# Reading a Minibinder's Interface with a PadR Regulator

A phenylalanine stands out from a helix near the target's N-terminus, directly beside an arginine, offering a binder an aromatic ring and a positive charge side by side. The target is a bacterial protein, the transcription regulator PadR N-terminal domain-containing protein, and its partner is a 69-residue minibinder. However plausible they seem, the structures and binding effects described here are all computed, not measured.

Target sequence: MEGIRGGHLRFYILKLLLTEEFTGYGLMKRIKEETGFWKPSTGSLYPLLDAMKEQQLITETVEPGGGKRWSITPEGRSVYAEANDVKQELFENMRNSMLVFAKVFGRGDLEQIVKRLDQWKTERKDLGEVASLFMEVHDALWSLHDLTGKQKRRAIEILSTARDELKALQEESNA

Starting binder: HNPTFSSNADRRAYFREEYRRLVLEQFRRILEKNVKQAIREATGGDLPDKVVDAIAKAMTQPLMNLLFH

Here is the predicted structure of the unmutated complex.
Amino acid sequence: MEGIRGGHLRFYILKLLLTEEFTGYGLMKRIKEETGFWKPSTGSLYPLLDAMKEQQLITETVEPGGGKRWSITPEGRSVYAEANDVKQELFENMRNSMLVFAKVFGRGDLEQIVKRLDQWKTERKDLGEVASLFMEVHDALWSLHDLTGKQKRRAIEILSTARDELKALQEESNA
Amino acid sequence: HNPTFSSNADRRAYFREEYRRLVLEQFRRILEKNVKQAIREATGGDLPDKVVDAIAKAMTQPLMNLLFH
Repeated sequence: MEGIRGGHLRFYILKLLLTEEFTGYGLMKRIKEETGFWKPSTGSLYPLLDAMKEQQLITETVEPGGGKRWSITPEGRSVYAEANDVKQELFENMRNSMLVFAKVFGRGDLEQIVKRLDQWKTERKDLGEVASLFMEVHDALWSLHDLTGKQKRRAIEILSTARDELKALQEESNA
Repeated sequence: HNPTFSSNADRRAYFREEYRRLVLEQFRRILEKNVKQAIREATGGDLPDKVVDAIAKAMTQPLMNLLFH
């Protein structure tokens, strides 16, 4: 249970609420769907939601059935935006430090690593809609509980075809 | 126990710094793991794990300071 546990969960909840409102159950379900295996317990999630409301990051609406729906506040959006920029800032600081270090100490291998990181970041931004579709495919596969042998063979065929078609596309780009 | 804030700017600054700490700790853990591996490779696995751990811990914070100062 790494990466999302503890202090990171607050920021992940804010990210999810940027585009949608959720019940507490809906949040647990979405987190499990996106991570593929982990969801917060009710004993950890609901106290965190109450704390985030007290901090004015989110607000609640009581639904007609008595359940609570959570939505992000304008201040919560601002907090997330500034916090999200920190990750980018730290990445750039690390990148620049490695470039200076490589120049000073003659480490051309570090320069190549930084160049590949820059290319990867650019390529992921360029793949925005493609990356979203990939996440939909991933979610569809994870929704197939208790795969039969027939379903498994079919899934392998579908994915193998997609792999081969993407390789063909890459060869066209290089040609 | 939860902090209270007199302004929106104070709230944003507080959570920006909290997230900075969380991200830096995550990088520190990754860096320490890679330093341990580098020590084991350089010494052919001849050092006891406790010695590798101690050396890696001593090296990691100065490296973090260099990378993120």

That phenylalanine is target F11, and its neighbor is R10. Each round alters the working design, meaning the best binder so far, and is judged against it.

## Round 1

Problem: In the binder's first helix, R16 forms a salt bridge with target E89, hydrogen-bonds to the E82 backbone and rests against V86. Binder E18 pairs with target R10. Would R16K with E18R be considered affinity-maturing?

Solution: No, the pair erodes predicted affinity and is dropped. The variant cannot be placed reliably, so its contacts are unknown. E18R may set one positive charge against another, but its effect cannot be separated from that of R16K.

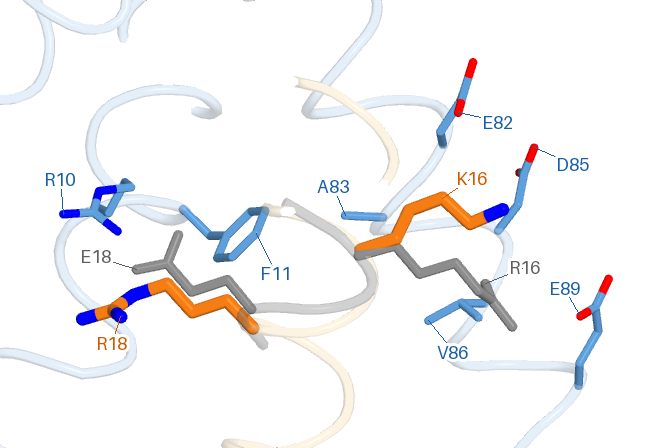
R16K and E18R near target R10, E82 and E89, with old side chains in gray, new ones in orange and target residues in blue. Dashes in these pictures mark polar contacts in a single prediction; the text goes by what most predictions agree on, which may be fewer bonds.

## Round 2

Problem: Binder R16 combines polar links to target E82 and E89 with a nonpolar contact at V86. Does R16I improve binding, or is it a liability?

Solution: It's a predicted liability, and R16 stays. No dependable binding geometry emerges. Isoleucine is short and uncharged, so it presumably cannot replace arginine's polar links.

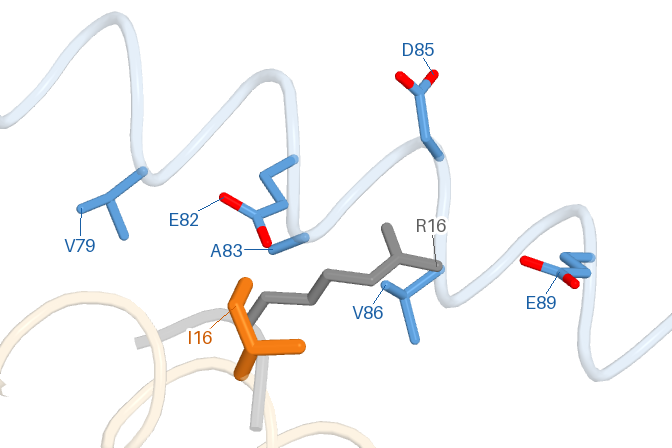
R16I beside target E82, V86 and E89.

## Round 3

Problem: Binder L24 lies against target L90, while the backbone of binder L67, in the second helix, hydrogen-bonds to target S97. How would you describe the impact of L24E with L67I on binding?

Solution: Negative, most likely, according to the prediction, and neither is kept. The new contacts are uncertain. Glutamate may be unwelcome against a leucine, or the β-branched isoleucine may strain its helix.

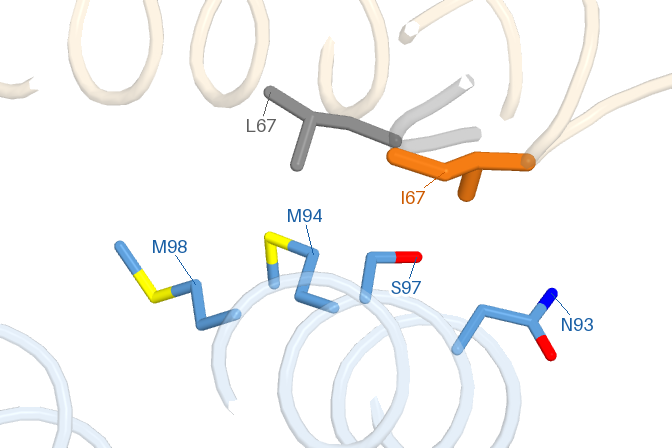
L67I beside target M94, S97 and M98.

## Round 4

Problem: Binder F15, in the first helix, nestles among target R10, F11, Q55, L57 and V79. Would F15I be considered an affinity-maturing change?

Solution: No, it erodes computed affinity and is discarded. The modelled complex is unreliable, but a reasonable inference is that isoleucine cannot fill a pocket suited to a broad, flat ring.

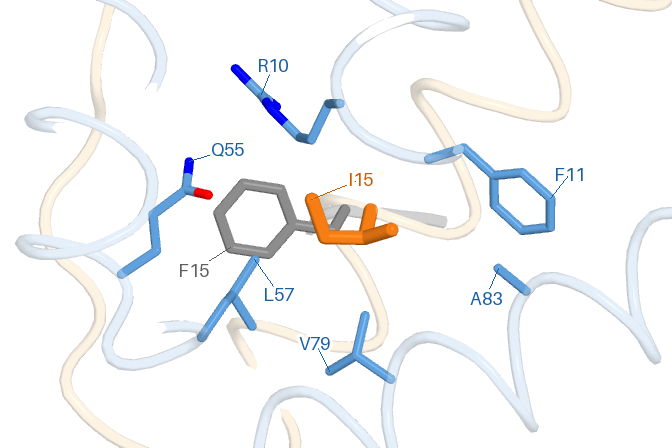
F15I among target R10, F11, Q55, L57 and V79.

## Round 5

Problem: Farther along the first helix, binder L22 covers target G7, H8 and F11. Does L22S improve binding, or is it a liability?

Solution: It's expected to be a liability, so leucine remains. Where this variant sits is unclear. Small, polar serine probably leaves bare a surface that a larger hydrophobic side chain shields from water.

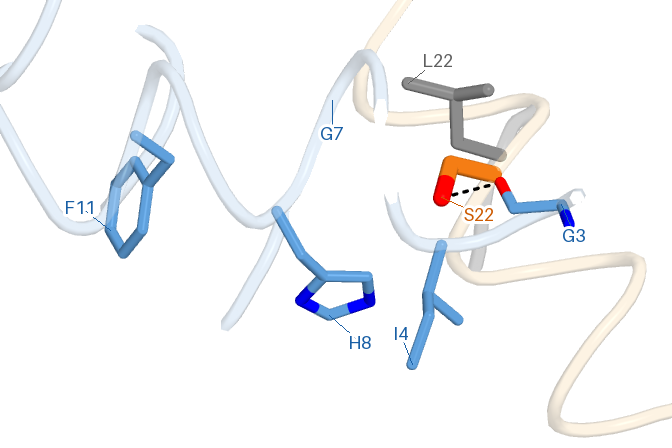
L22S beside target G7, H8 and F11.

## Round 6

Problem: Binder R16 engages target E82, V86 and E89, whereas binder L66, in the second helix, only grazes target S97 and F101. How would you describe the impact of R16E with L66R on binding?

Solution: The predicted impact is negative, and both are set aside. No trustworthy contacts can be read. Glutamate at position 16 could repel the target's glutamates, although L66R may also contribute.

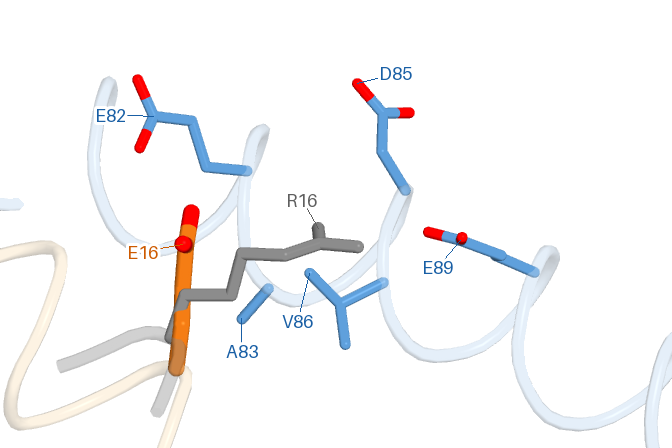
R16E near target E82, D85, V86 and E89.

## Round 7

Problem: Binder R12 forms salt bridges with target E75 and E82 and touches S78 and V79. One turn along, binder R16 reaches target E82, V86 and E89. Would R12Y with R16F be considered affinity-maturing?

Solution: No, modelled affinity erodes, and both arginines stay. The variant's placement is doubtful. Removing two positive charges plausibly spoils the match to this acidic target helix, though the share of each is unknown.

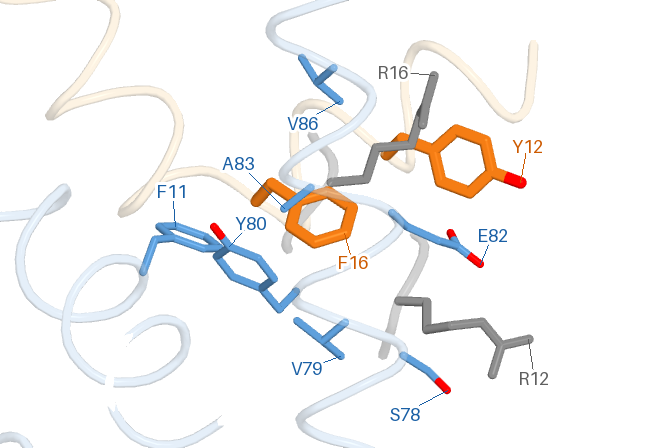
R12Y and R16F, laid onto the working design's pose, near target S78, V79, E82 and V86.

## Round 8

Problem: Binder R11 hydrogen-bonds to target Q56 and the Q55 backbone, touches L57 and V79, and pairs with E75. Binder R12 pairs with target E75 and E82. Does R11Y with R12L improve binding, or is it a liability?

Solution: It's a liability in the prediction and is not carried forward. The new interface is unresolved. Neither replacement can form a salt bridge, so target E75 probably loses both its charged partners.

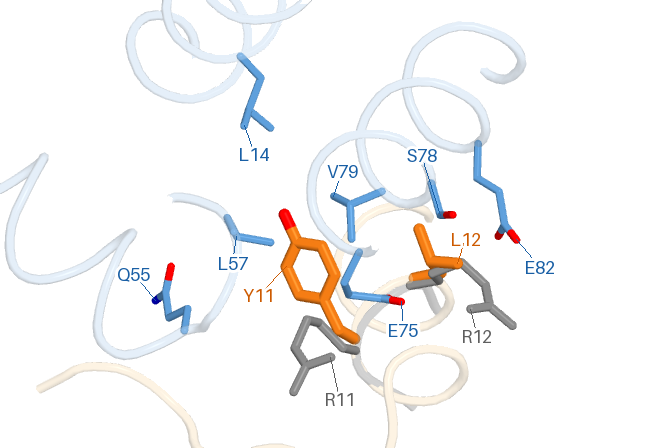
R11Y and R12L, laid onto the working design's pose, near target Q55, E75, V79 and E82.

## Round 9

Problem: Binder Y19, in the first helix, spans target F11, A83 and K87. How would you describe the impact of Y19W on binding?

Solution: Negative, most likely, as computed, so tyrosine is retained. Without a credible structure the cause is a guess: the larger indole may not fit between the two target helices.

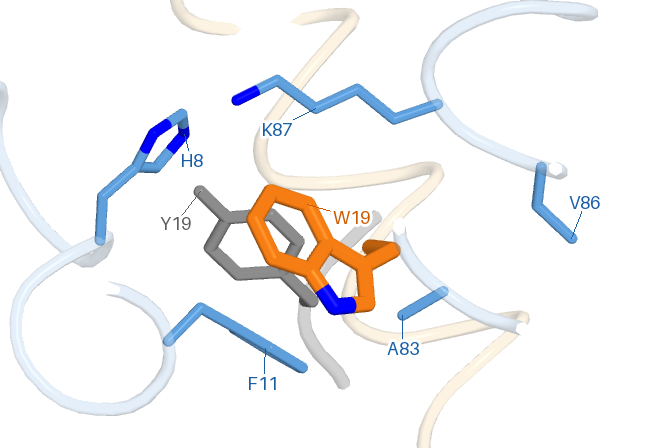
Y19W among target F11, A83, V86 and K87.

## Round 10

Problem: The ring of binder F15 touches target R10 as well as F11, Q55, L57 and V79. Would F15E be considered an affinity-maturing change?

Solution: No, predicted affinity falls, and the change is dropped. No firm arrangement emerges. Glutamate could in principle pair with target R10, but losing the ring and burying a charge among nonpolar residues likely cost more.

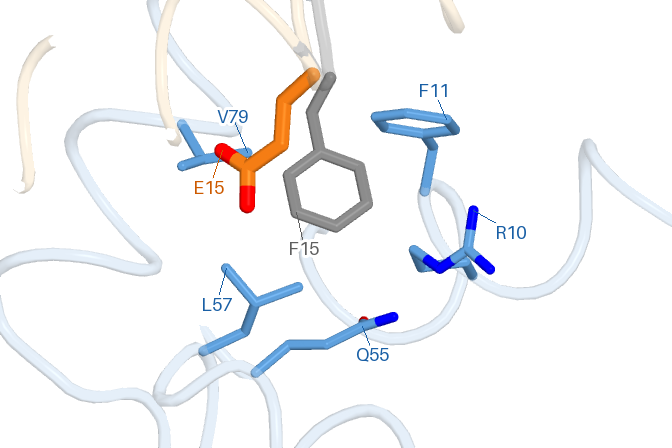
F15E, laid onto the working design's pose, among target R10, F11, L57 and V79.

## Round 11

Problem: Binder F15 fills the pocket by target F11, L57 and V79, and binder R16 bonds to target E82 and E89. Does the conservative pair F15L and R16K improve binding, or is it a liability?

Solution: It's a computed liability, and the starting sequence remains the working design. Contacts cannot be assigned with confidence. Preserving hydrophobicity and charge seems insufficient, suggesting that shape matters at one or both positions.

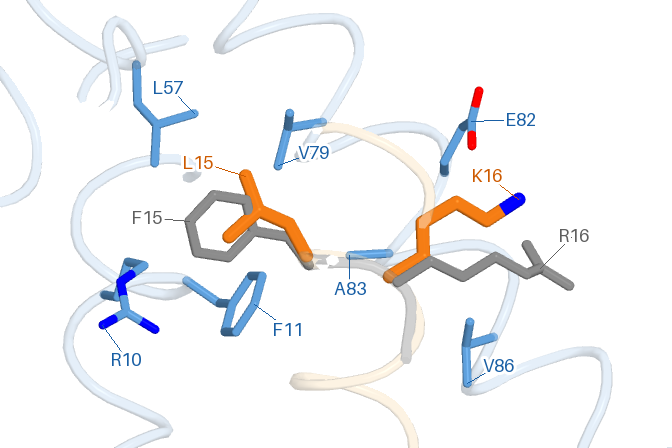
F15L and R16K, laid onto the working design's pose, near target F11, L57, E82 and V86.

## Round 12

Problem: Binder P48, in the second helix, makes no lasting contact with the target. How would you describe the impact of P48F on binding?

Solution: Strongly positive, as predicted, and P48F joins the working design. The new ring meets target F105, and the binder shifts. Binder R16 and R20 gain salt bridges to target E82 and E89, respectively, and binder Y19 reaches target V86. In exchange, binder R12, L67 and F68 lose their respective links to target V79, S97 and L90. The added aromatic contact plausibly anchors a better fit overall, and removing proline may also alter the local backbone.

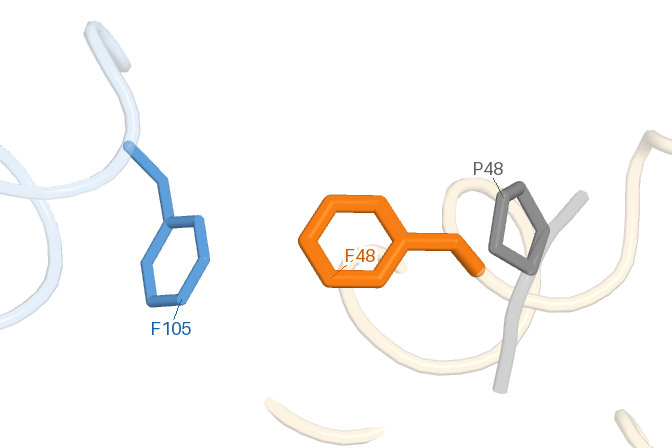
P48F beside target F105, with the old binder laid onto the new pose.

## Round 13

Problem: Binder Q61, in the second helix, only brushes target D139. Would Q61H be considered an affinity-maturing change?

Solution: No, it sharply erodes predicted affinity, so Q61 stays. Histidine finds no steady partner, and the binder moves. Binder D53 loses its salt bridge to target R107, and binder A56 and M59 leave target L110 and S97. New contacts join binder R12, I55 and M59 to target V79, M98 and M94, respectively. Glutamine's faint contact hardly explains so large a loss, which may instead stem from the repositioning.

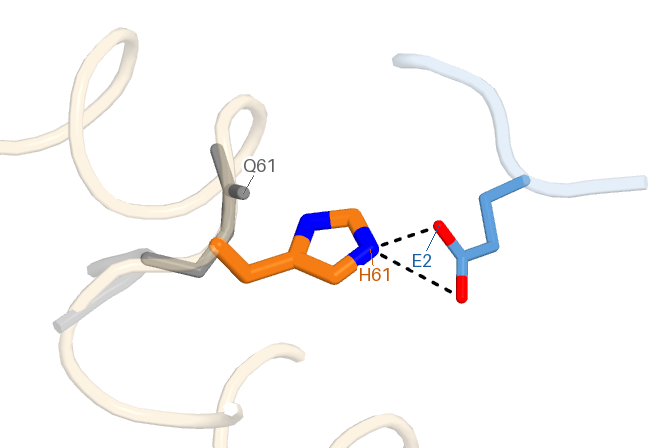
Q61H with target E2, the old binder laid onto the new pose.

## Round 14

Problem: Binder F15 sits among target R10, F11, Q55, L57 and V79, while binder P62, within the second helix, scarcely reaches target M94. Does F15Y with P62W improve binding, or is it a liability?

Solution: It improves predicted binding, and both changes enter the working design. Y15 keeps a ring in the pocket and adds a hydrogen bond to target Q55, while W62 settles against target L90 and M94. Binder D53 gains a hydrogen bond and contact with target W142, and binder R16 now leans on target E82. Binder R11, R20 and M59 lose touch with target L57, L90 and S97, respectively. The hydroxyl, the added hydrophobic surface or the removal of a helical proline could each help, since neither change is tested alone.

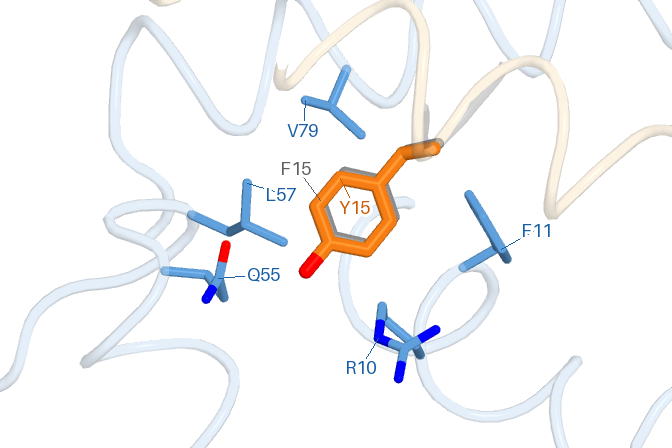
F15Y among target R10, F11, Q55, L57 and V79.

## Round 15

Problem: Binder L22 still lies across target G7, H8 and F11. How would you describe the impact of L22W on binding?

Solution: Negligible, most likely: the prediction is about level, and leucine is kept. Tryptophan covers target G7 and H8 but misses F11. Binder Y15 loses its contact with target F11 and its hydrogen bond to Q55, while the backbone of binder L67 gains one to target R124. Unlike serine, tryptophan seems to provide enough cover, and the other gains and losses may cancel.

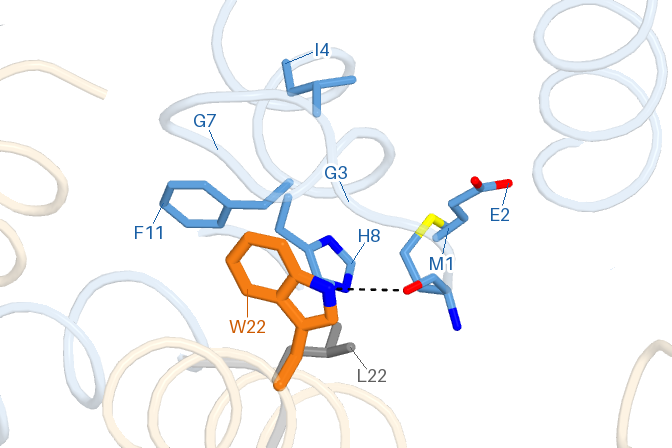
L22W beside target G7, H8 and F11.

## The resulting design

The best design carries F15Y, P48F and P62W, and is predicted to bind far better than the starting one.

Final binder: HNPTFSSNADRRAYYREEYRRLVLEQFRRILEKNVKQAIREATGGDLFDKVVDAIAKAMTQWLMNLLFH

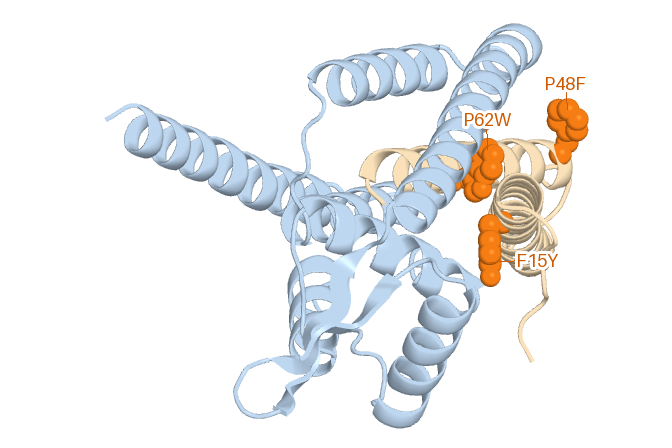
The whole final complex, with the target in pale blue, the binder in pale orange and the side chains from F15Y, P48F and P62W as orange spheres.

## What this target wants

On the binder's first helix, the predictions favor phenylalanine or tyrosine at 15, tyrosine at 19 and a sizeable hydrophobic side chain at 22, all gathered near target F11. They also favor complementary charges: arginines at binder positions 11, 12, 16 and 20 face target E75, E82 and E89, and binder E18 faces target R10.

On the second helix, they favor phenylalanine at 48 against target F105 and glutamine at 61, which hydrogen-bonds to target D139 in the final model. Tryptophan at 62, against target L90 and M94, is favored in company with Y15. Binder M59, L63, M64, L67 and F68 complete a broad nonpolar face, though their individual contributions are untested.

The predictions argue against removing the ring at 15, enlarging it at 19, placing serine at 22 or histidine at 61, and stripping or reversing the first helix's matched charges.